Interviewer: The target is a toxin from Actinomycetes, or possibly one domain of it.

Target sequence: MAIEYTESAAKHGLTQPEATHVMLNYRWKVEKFGEPRLPGLPAPDLYIGASPSGQMLEVMSYRQEPRDLVIFHVMPLRTKIRNQALDELERRSNQQ

Starting minibinder: SDAEFDRAFDAFLARMARRPGLTREEYMEELTAFLNEFPFSIEDERIRRRIVSAIRKFYRADAARRAAQ

The two are predicted to dock like this:
Amino acid sequence: MAIEYTESAAKHGLTQPEATHVMLNYRWKVEKFGEPRLPGLPAPDLYIGASPSGQMLEVMSYRQEPRDLVIFHVMPLRTKIRNQALDELERRSNQQ
Amino acid sequence: SDAEFDRAFDAFLARMARRPGLTREEYMEELTAFLNEFPFSIEDERIRRRIVSAIRKFYRADAARRAAQ
Repeated sequence: MAIEYTESAAKHGLTQPEATHVMLNYRWKVEKFGEPRLPGLPAPDLYIGASPSGQMLEVMSYRQEPRDLVIFHVMPLRTKIRNQALDELERRSNQQ
Repeated sequence: SDAEFDRAFDAFLARMARRPGLTREEYMEELTAFLNEFPFSIEDERIRRRIVSAIRKFYRADAARRAAQ
């Protein structure tokens, strides 16, 4: 897996290892959460979980081909994002 | 392949065990570099769980060392 960590991901002072930890050990994951970053890219996935220090983070990434991963958003978890994620997971659970 | 990943990950863990004084940040930096070199699907639950177990084991050992000081 090749991981790209973009400038936009880095702008809140969080690091690729912190984001990777959340993506591996997430508490919640919402696939296709939001609009594609550019036309032709897949809709991004949202991961919510603790960093190695225990700080709750929101991480967004998309996959291009089976092995490539682009992390473009990492910041401390916002309450509105957590609520939107949980609402969406509940909505999808009710549709299945 | 899963066997290829497992062999490489075993070697990685052995290398980390031989490095005294690793911080949690240093460990995660090394793990991230390893994962960049050895492809796996992040959706592969078995491999993900194996990686998370290694992280938790390292954190427990790190906490024990700090408590003994």

All structures and outcomes here are computed predictions, untested by experiment.

What does Tyr59Val do to the binder?

Designer: Predicted binding is reduced. Tyr59, in helix 4, rests against target Pro52, and valine may be too short to reach it. The variant has no reliable placement to confirm that.

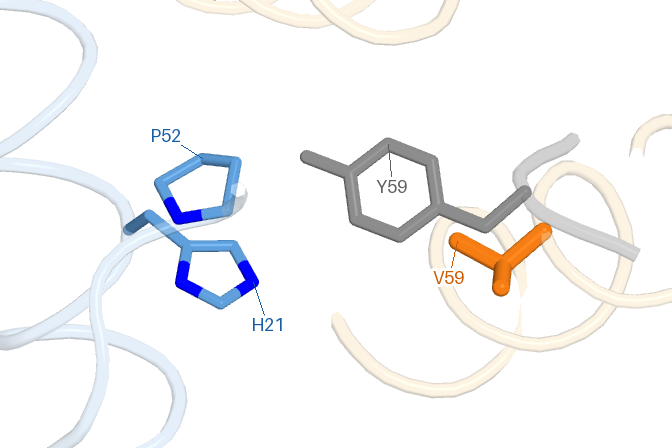
Tyr59Val near target His21 and Pro52, with the old side chain gray, the new one orange and target residues blue. Only one of the repeated predictions is pictured each time, with dashes for its possible hydrogen bonds; the text follows the consensus of the predictions, so the two can differ.

Interviewer: What about Leu35Phe/Glu43Ala?

Designer: The pair is predicted to be harmful. Leu35 in helix 2 grazes target Thr20 and Leu24, while Glu43 in helix 3 forms a salt bridge with target Lys29. The new contacts are uncertain, and neither mutation can be blamed alone.

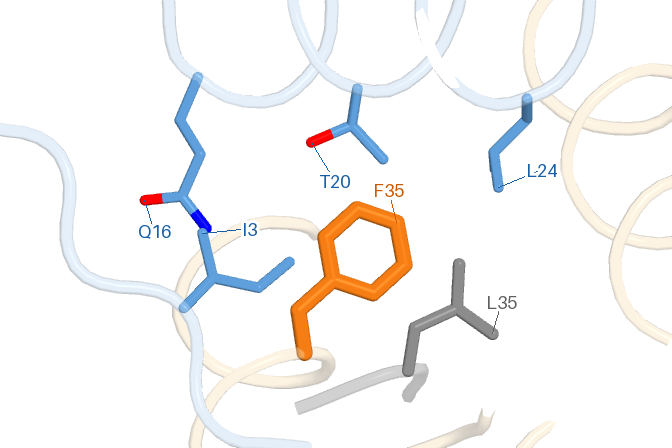
Leu35Phe with target Ile3, Gln16, Thr20 and Leu24.

Interviewer: And Asn36Phe?

Designer: Its predicted effect is negative. Asn36, in helix 2, hydrogen-bonds to the backbone of target Ile3. Phenylalanine cannot make that bond, a plausible cause, though the variant's binding mode is unclear.

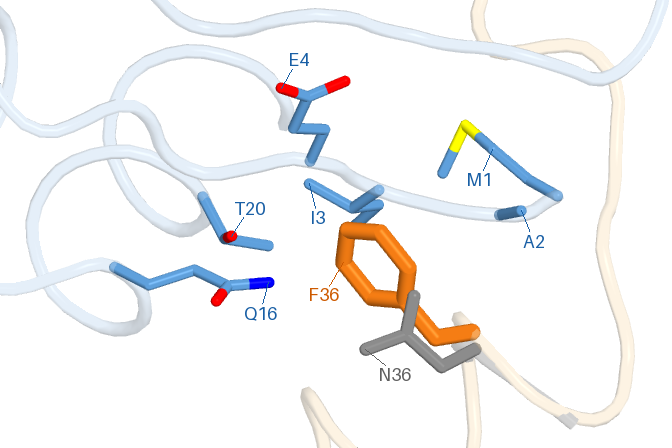
Asn36Phe laid onto the baseline's pose, near target Ile3 and Gln16.

Interviewer: How does Ile42Ala fare?

Designer: Predicted binding is essentially unchanged, and the baseline stays. Ile42 in helix 3 lies against target Met23, whereas alanine only brushes target Met1 and Arg63. Binder Pro39 gains contact with target Met1, perhaps compensating, while binder Glu43 loses its salt bridge.

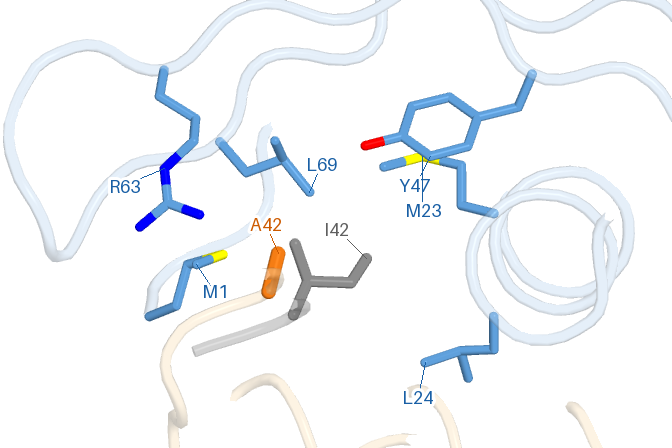
Ile42Ala with target Met1, Met23 and Arg63.

Interviewer: What happens with Glu43Arg?

Designer: It is predicted to destabilize the complex. Glu43 pairs with target Lys29 but also sits near the like-charged target Glu31. Arginine might be repelled by Lys29 or simply be too bulky; there is no dependable structure to decide.

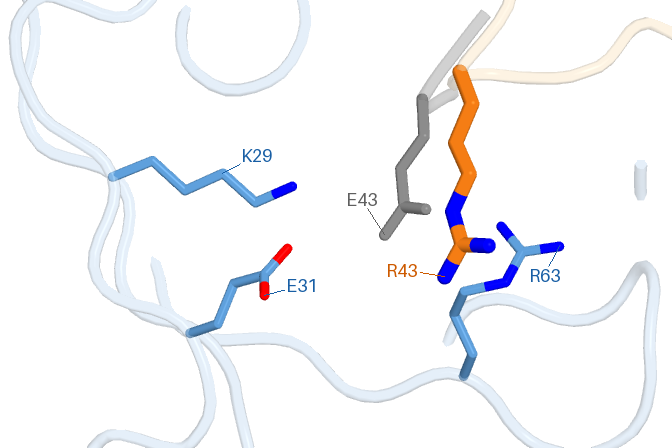
Glu43Arg with target Lys29, Glu31 and Arg63.

Interviewer: And Phe40Ile?

Designer: Predicted binding is improved, making this the baseline. Phe40 in helix 3 leans on target Leu24, while isoleucine only skims target Met1. Binder Glu43 loses both its bridge to target Lys29 and its unfavorable proximity to target Glu31. These contacts do not clearly explain the gain.

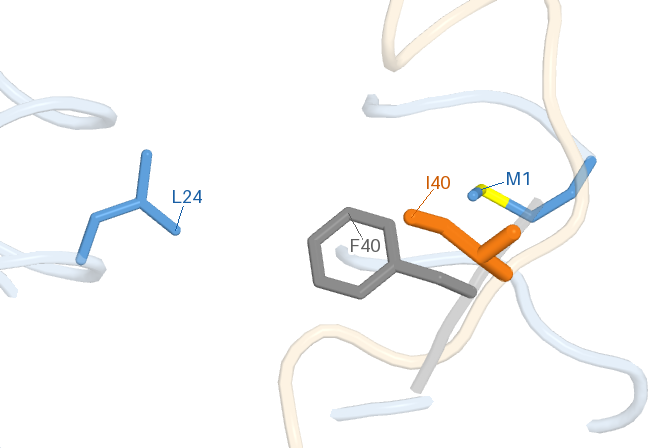
Phe40Ile with target Met1 and Leu24.

Interviewer: What does Met28His/Asn36Trp do?

Designer: The predicted effect is strongly negative. In helix 2, Met28 contacts target His21, and Asn36 both touches target Ile3 and bonds to its backbone. Two rigid rings may fit poorly here, but the design cannot be placed reliably, and their effects are inseparable.

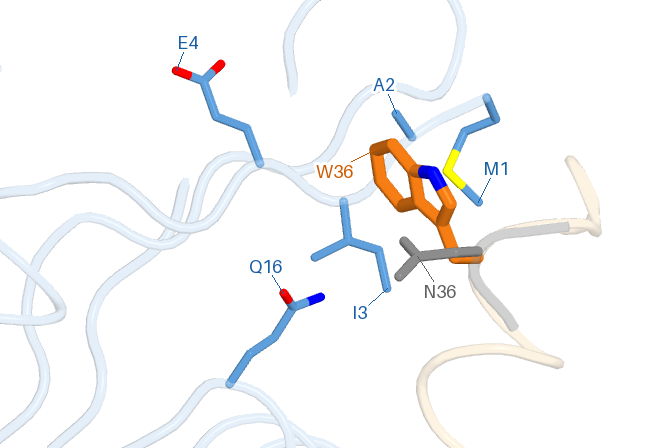
Asn36Trp laid onto the baseline's pose, near target Ile3 and Gln16.

Interviewer: How about Ala33Arg/Ile40Met?

Designer: Together they are predicted to be helpful, and both enter the baseline. Position 33, in helix 2, has no lasting target contact before or after. Met40 trades a glancing touch on target Met1 for packing against target Arg63 and Arg67, while binder Asn36 loses its packing with target Ile3. Flexible methionine may suit those long side chains, but neither mutation is isolated.

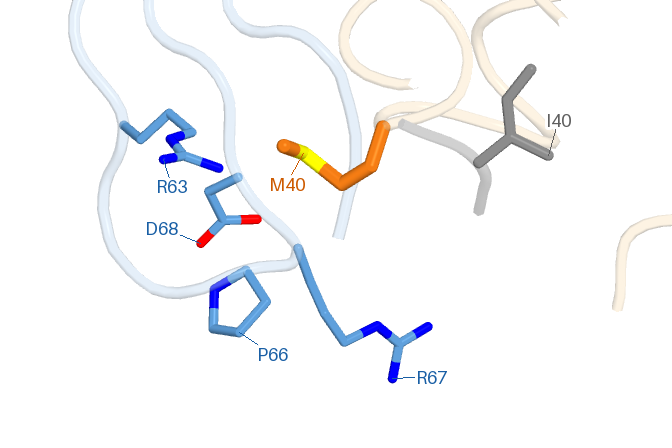
Ile40Met with target Arg63, Pro66, Arg67 and Asp68.

Interviewer: And Glu43Asp?

Designer: It is predicted to be harmless, but is not carried forward. Glu43 only lightly contacts target Tyr47, Arg63 and Leu69. Aspartate settles against Arg63 with a salt bridge, while binder Met40 loses that same partner, so the changes may cancel.

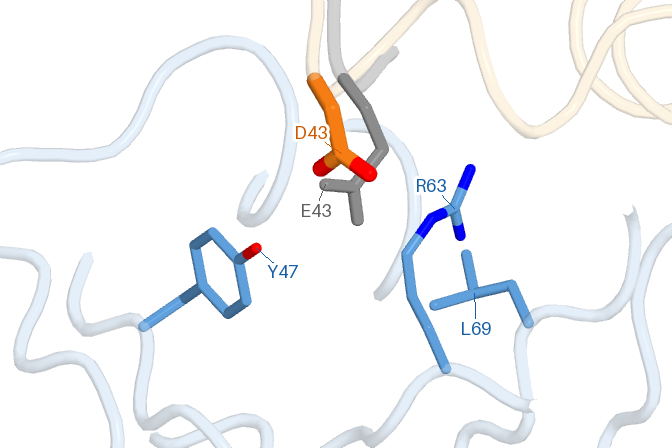
Glu43Asp with target Tyr47, Arg63 and Leu69.

Interviewer: What comes of Ile55Gln?

Designer: Predicted binding is greatly improved, and this design becomes the baseline. Ile55 in helix 4 only grazes target His21, Leu24 and Asn25. Glutamine hydrogen-bonds to Asn25, probably satisfying a polar group that isoleucine cannot. Binder Met28 also gains target Thr20, although binder Met40 and Val52 lose target Arg67 and Asn25, respectively.

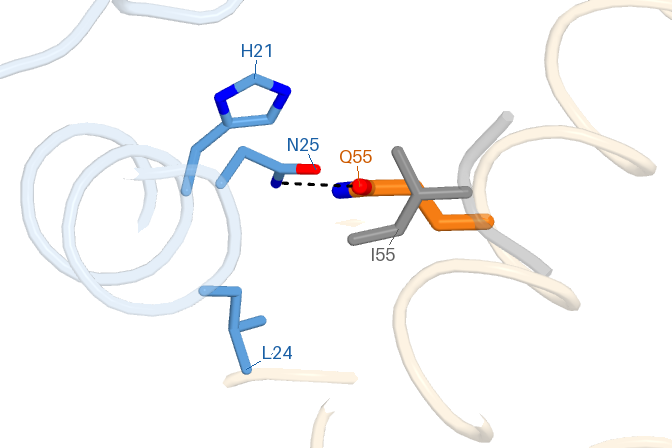
Ile55Gln with target His21, Leu24 and Asn25.

Interviewer: What about Arg48Tyr?

Designer: It is predicted to destabilize the complex severely. Arg48 in helix 4 hydrogen-bonds to the backbone of target Leu24 and lies against both that residue and target Tyr26. Tyrosine keeps the Leu24 contacts and adds a bond to the backbone of target Met23, but misses Tyr26. Binder Met40 also loses target Arg63. Those losses may outweigh the additions, which include new contacts from helix 2.

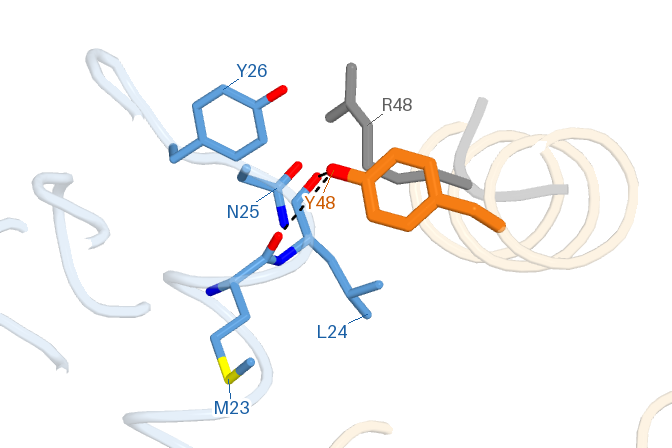
Arg48Tyr with target Met23, Leu24, Asn25 and Tyr26.

Interviewer: And Arg48Asn/Tyr59Phe?

Designer: Predicted binding is sharply reduced. The short Asn48 scarcely reaches target Leu24, losing the backbone bond and the contact with target Tyr26. Phe59 meets target His21, as Tyr59 does in the baseline. That points toward position 48 without proving it.

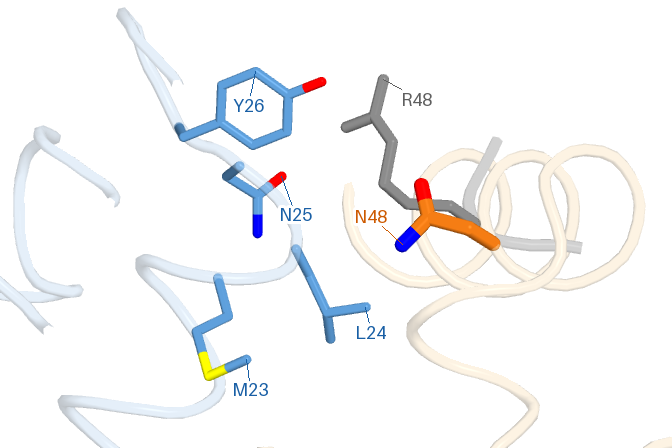
Arg48Asn with target Met23, Leu24, Asn25 and Tyr26.

Interviewer: How does Thr32Ser/Glu45Ala fare?

Designer: This pair has a negative predicted effect. Thr32 in helix 2 sits against target Gln16 and Pro17; serine, a methyl group smaller, keeps only Pro17. Ala45 in helix 4 gives up a faint contact with target Tyr26. Either loss could matter, despite new contacts from binder Asn36 and Ile42.

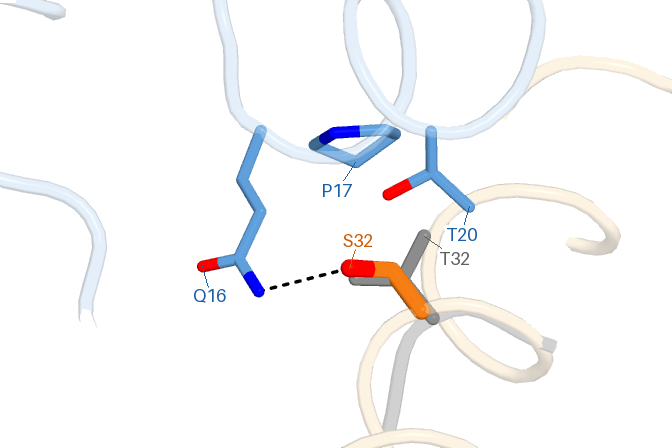
Thr32Ser with target Gln16, Pro17 and Thr20.

Interviewer: And Thr32Arg?

Designer: It is predicted to be very harmful. Arginine touches target Gln16 and Pro17 just as threonine does, so the contacts leave this unexplained. A long, charged side chain may be costly to accommodate here.

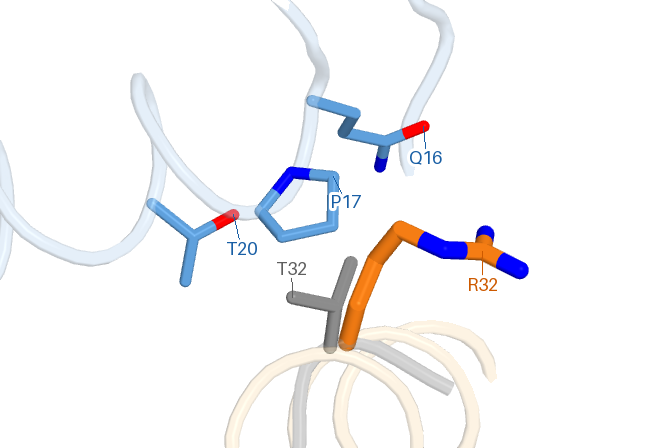
Thr32Arg with target Gln16, Pro17 and Thr20.

Interviewer: What does Arg48Lys/Gln55Thr do?

Designer: Predicted binding is greatly reduced. The baseline residues hydrogen-bond to target Leu24 and Asn25, respectively. Lysine keeps the charge but lacks arginine's flat guanidinium group, and threonine is shorter than glutamine. Both bonds might suffer, though no trustworthy arrangement emerges.

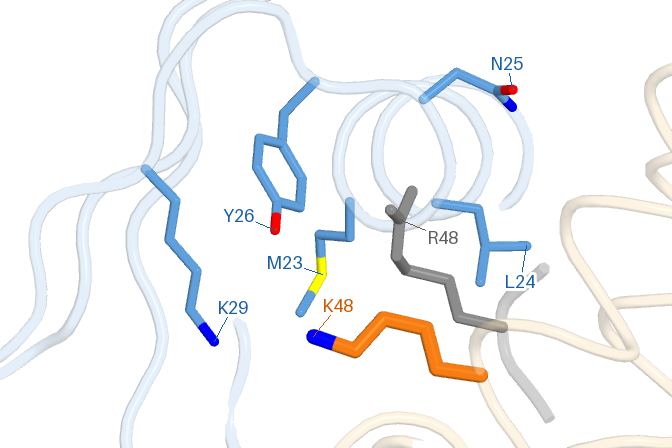
Arg48Lys with target Leu24, Asn25, Tyr26 and Lys29.

Interviewer: And Met28Val?

Designer: The mutation is predicted to destabilize the complex strongly. Met28 spans target Thr20 and His21, while valine contacts target Pro17 instead. The short, branched side chain probably lacks the reach to cover the same surface.

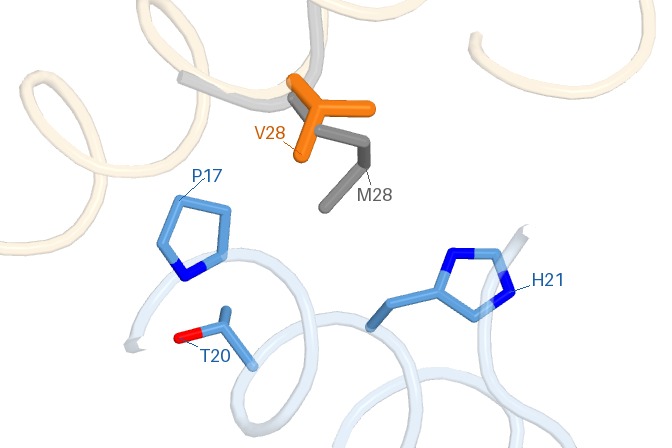
Met28Val with target Pro17, Thr20 and His21.

Interviewer: Which design is best overall?

Designer: The one carrying Ala33Arg/Phe40Met/Ile55Gln. Its predicted binding is greatly improved over the start, and its interface is modelled with confidence.

Final sequence: SDAEFDRAFDAFLARMARRPGLTREEYMEELTRFLNEFPMSIEDERIRRRIVSAQRKFYRADAARRAAQ

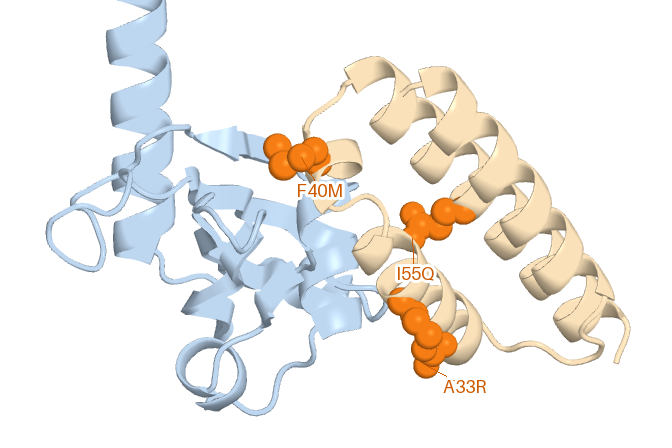
The final complex, with the target pale blue, the binder pale orange and the side chains of Ala33Arg/Phe40Met/Ile55Gln as orange spheres.

Interviewer: What does this target want from a binder?

Designer: The predictions favor covering the target helix from Gln16 to Leu24 and hydrogen-bonding at its end. On binder helix 4, that means glutamine at 55 for target Asn25, and arginine at 48 for the target's Leu24 backbone and Tyr26. Nonpolar Ile51 and Val52 also cover target Leu24, and aromatic Tyr59 meets target His21.

On binder helix 2, they favor long, flexible methionine at 28 against target Thr20 and His21, and compact threonine at 32 against target Gln16 and Pro17. Helix 3 appears more tolerant: Met40 and Glu43 engage target Arg63, and in earlier baselines aspartate at 43 or alanine at 42 makes little predicted difference.

The predictions argue against valine at 28 or 59, arginine at 32 or 43, aromatic rings at 36, and replacing Arg48, even with a residue that adds a hydrogen bond.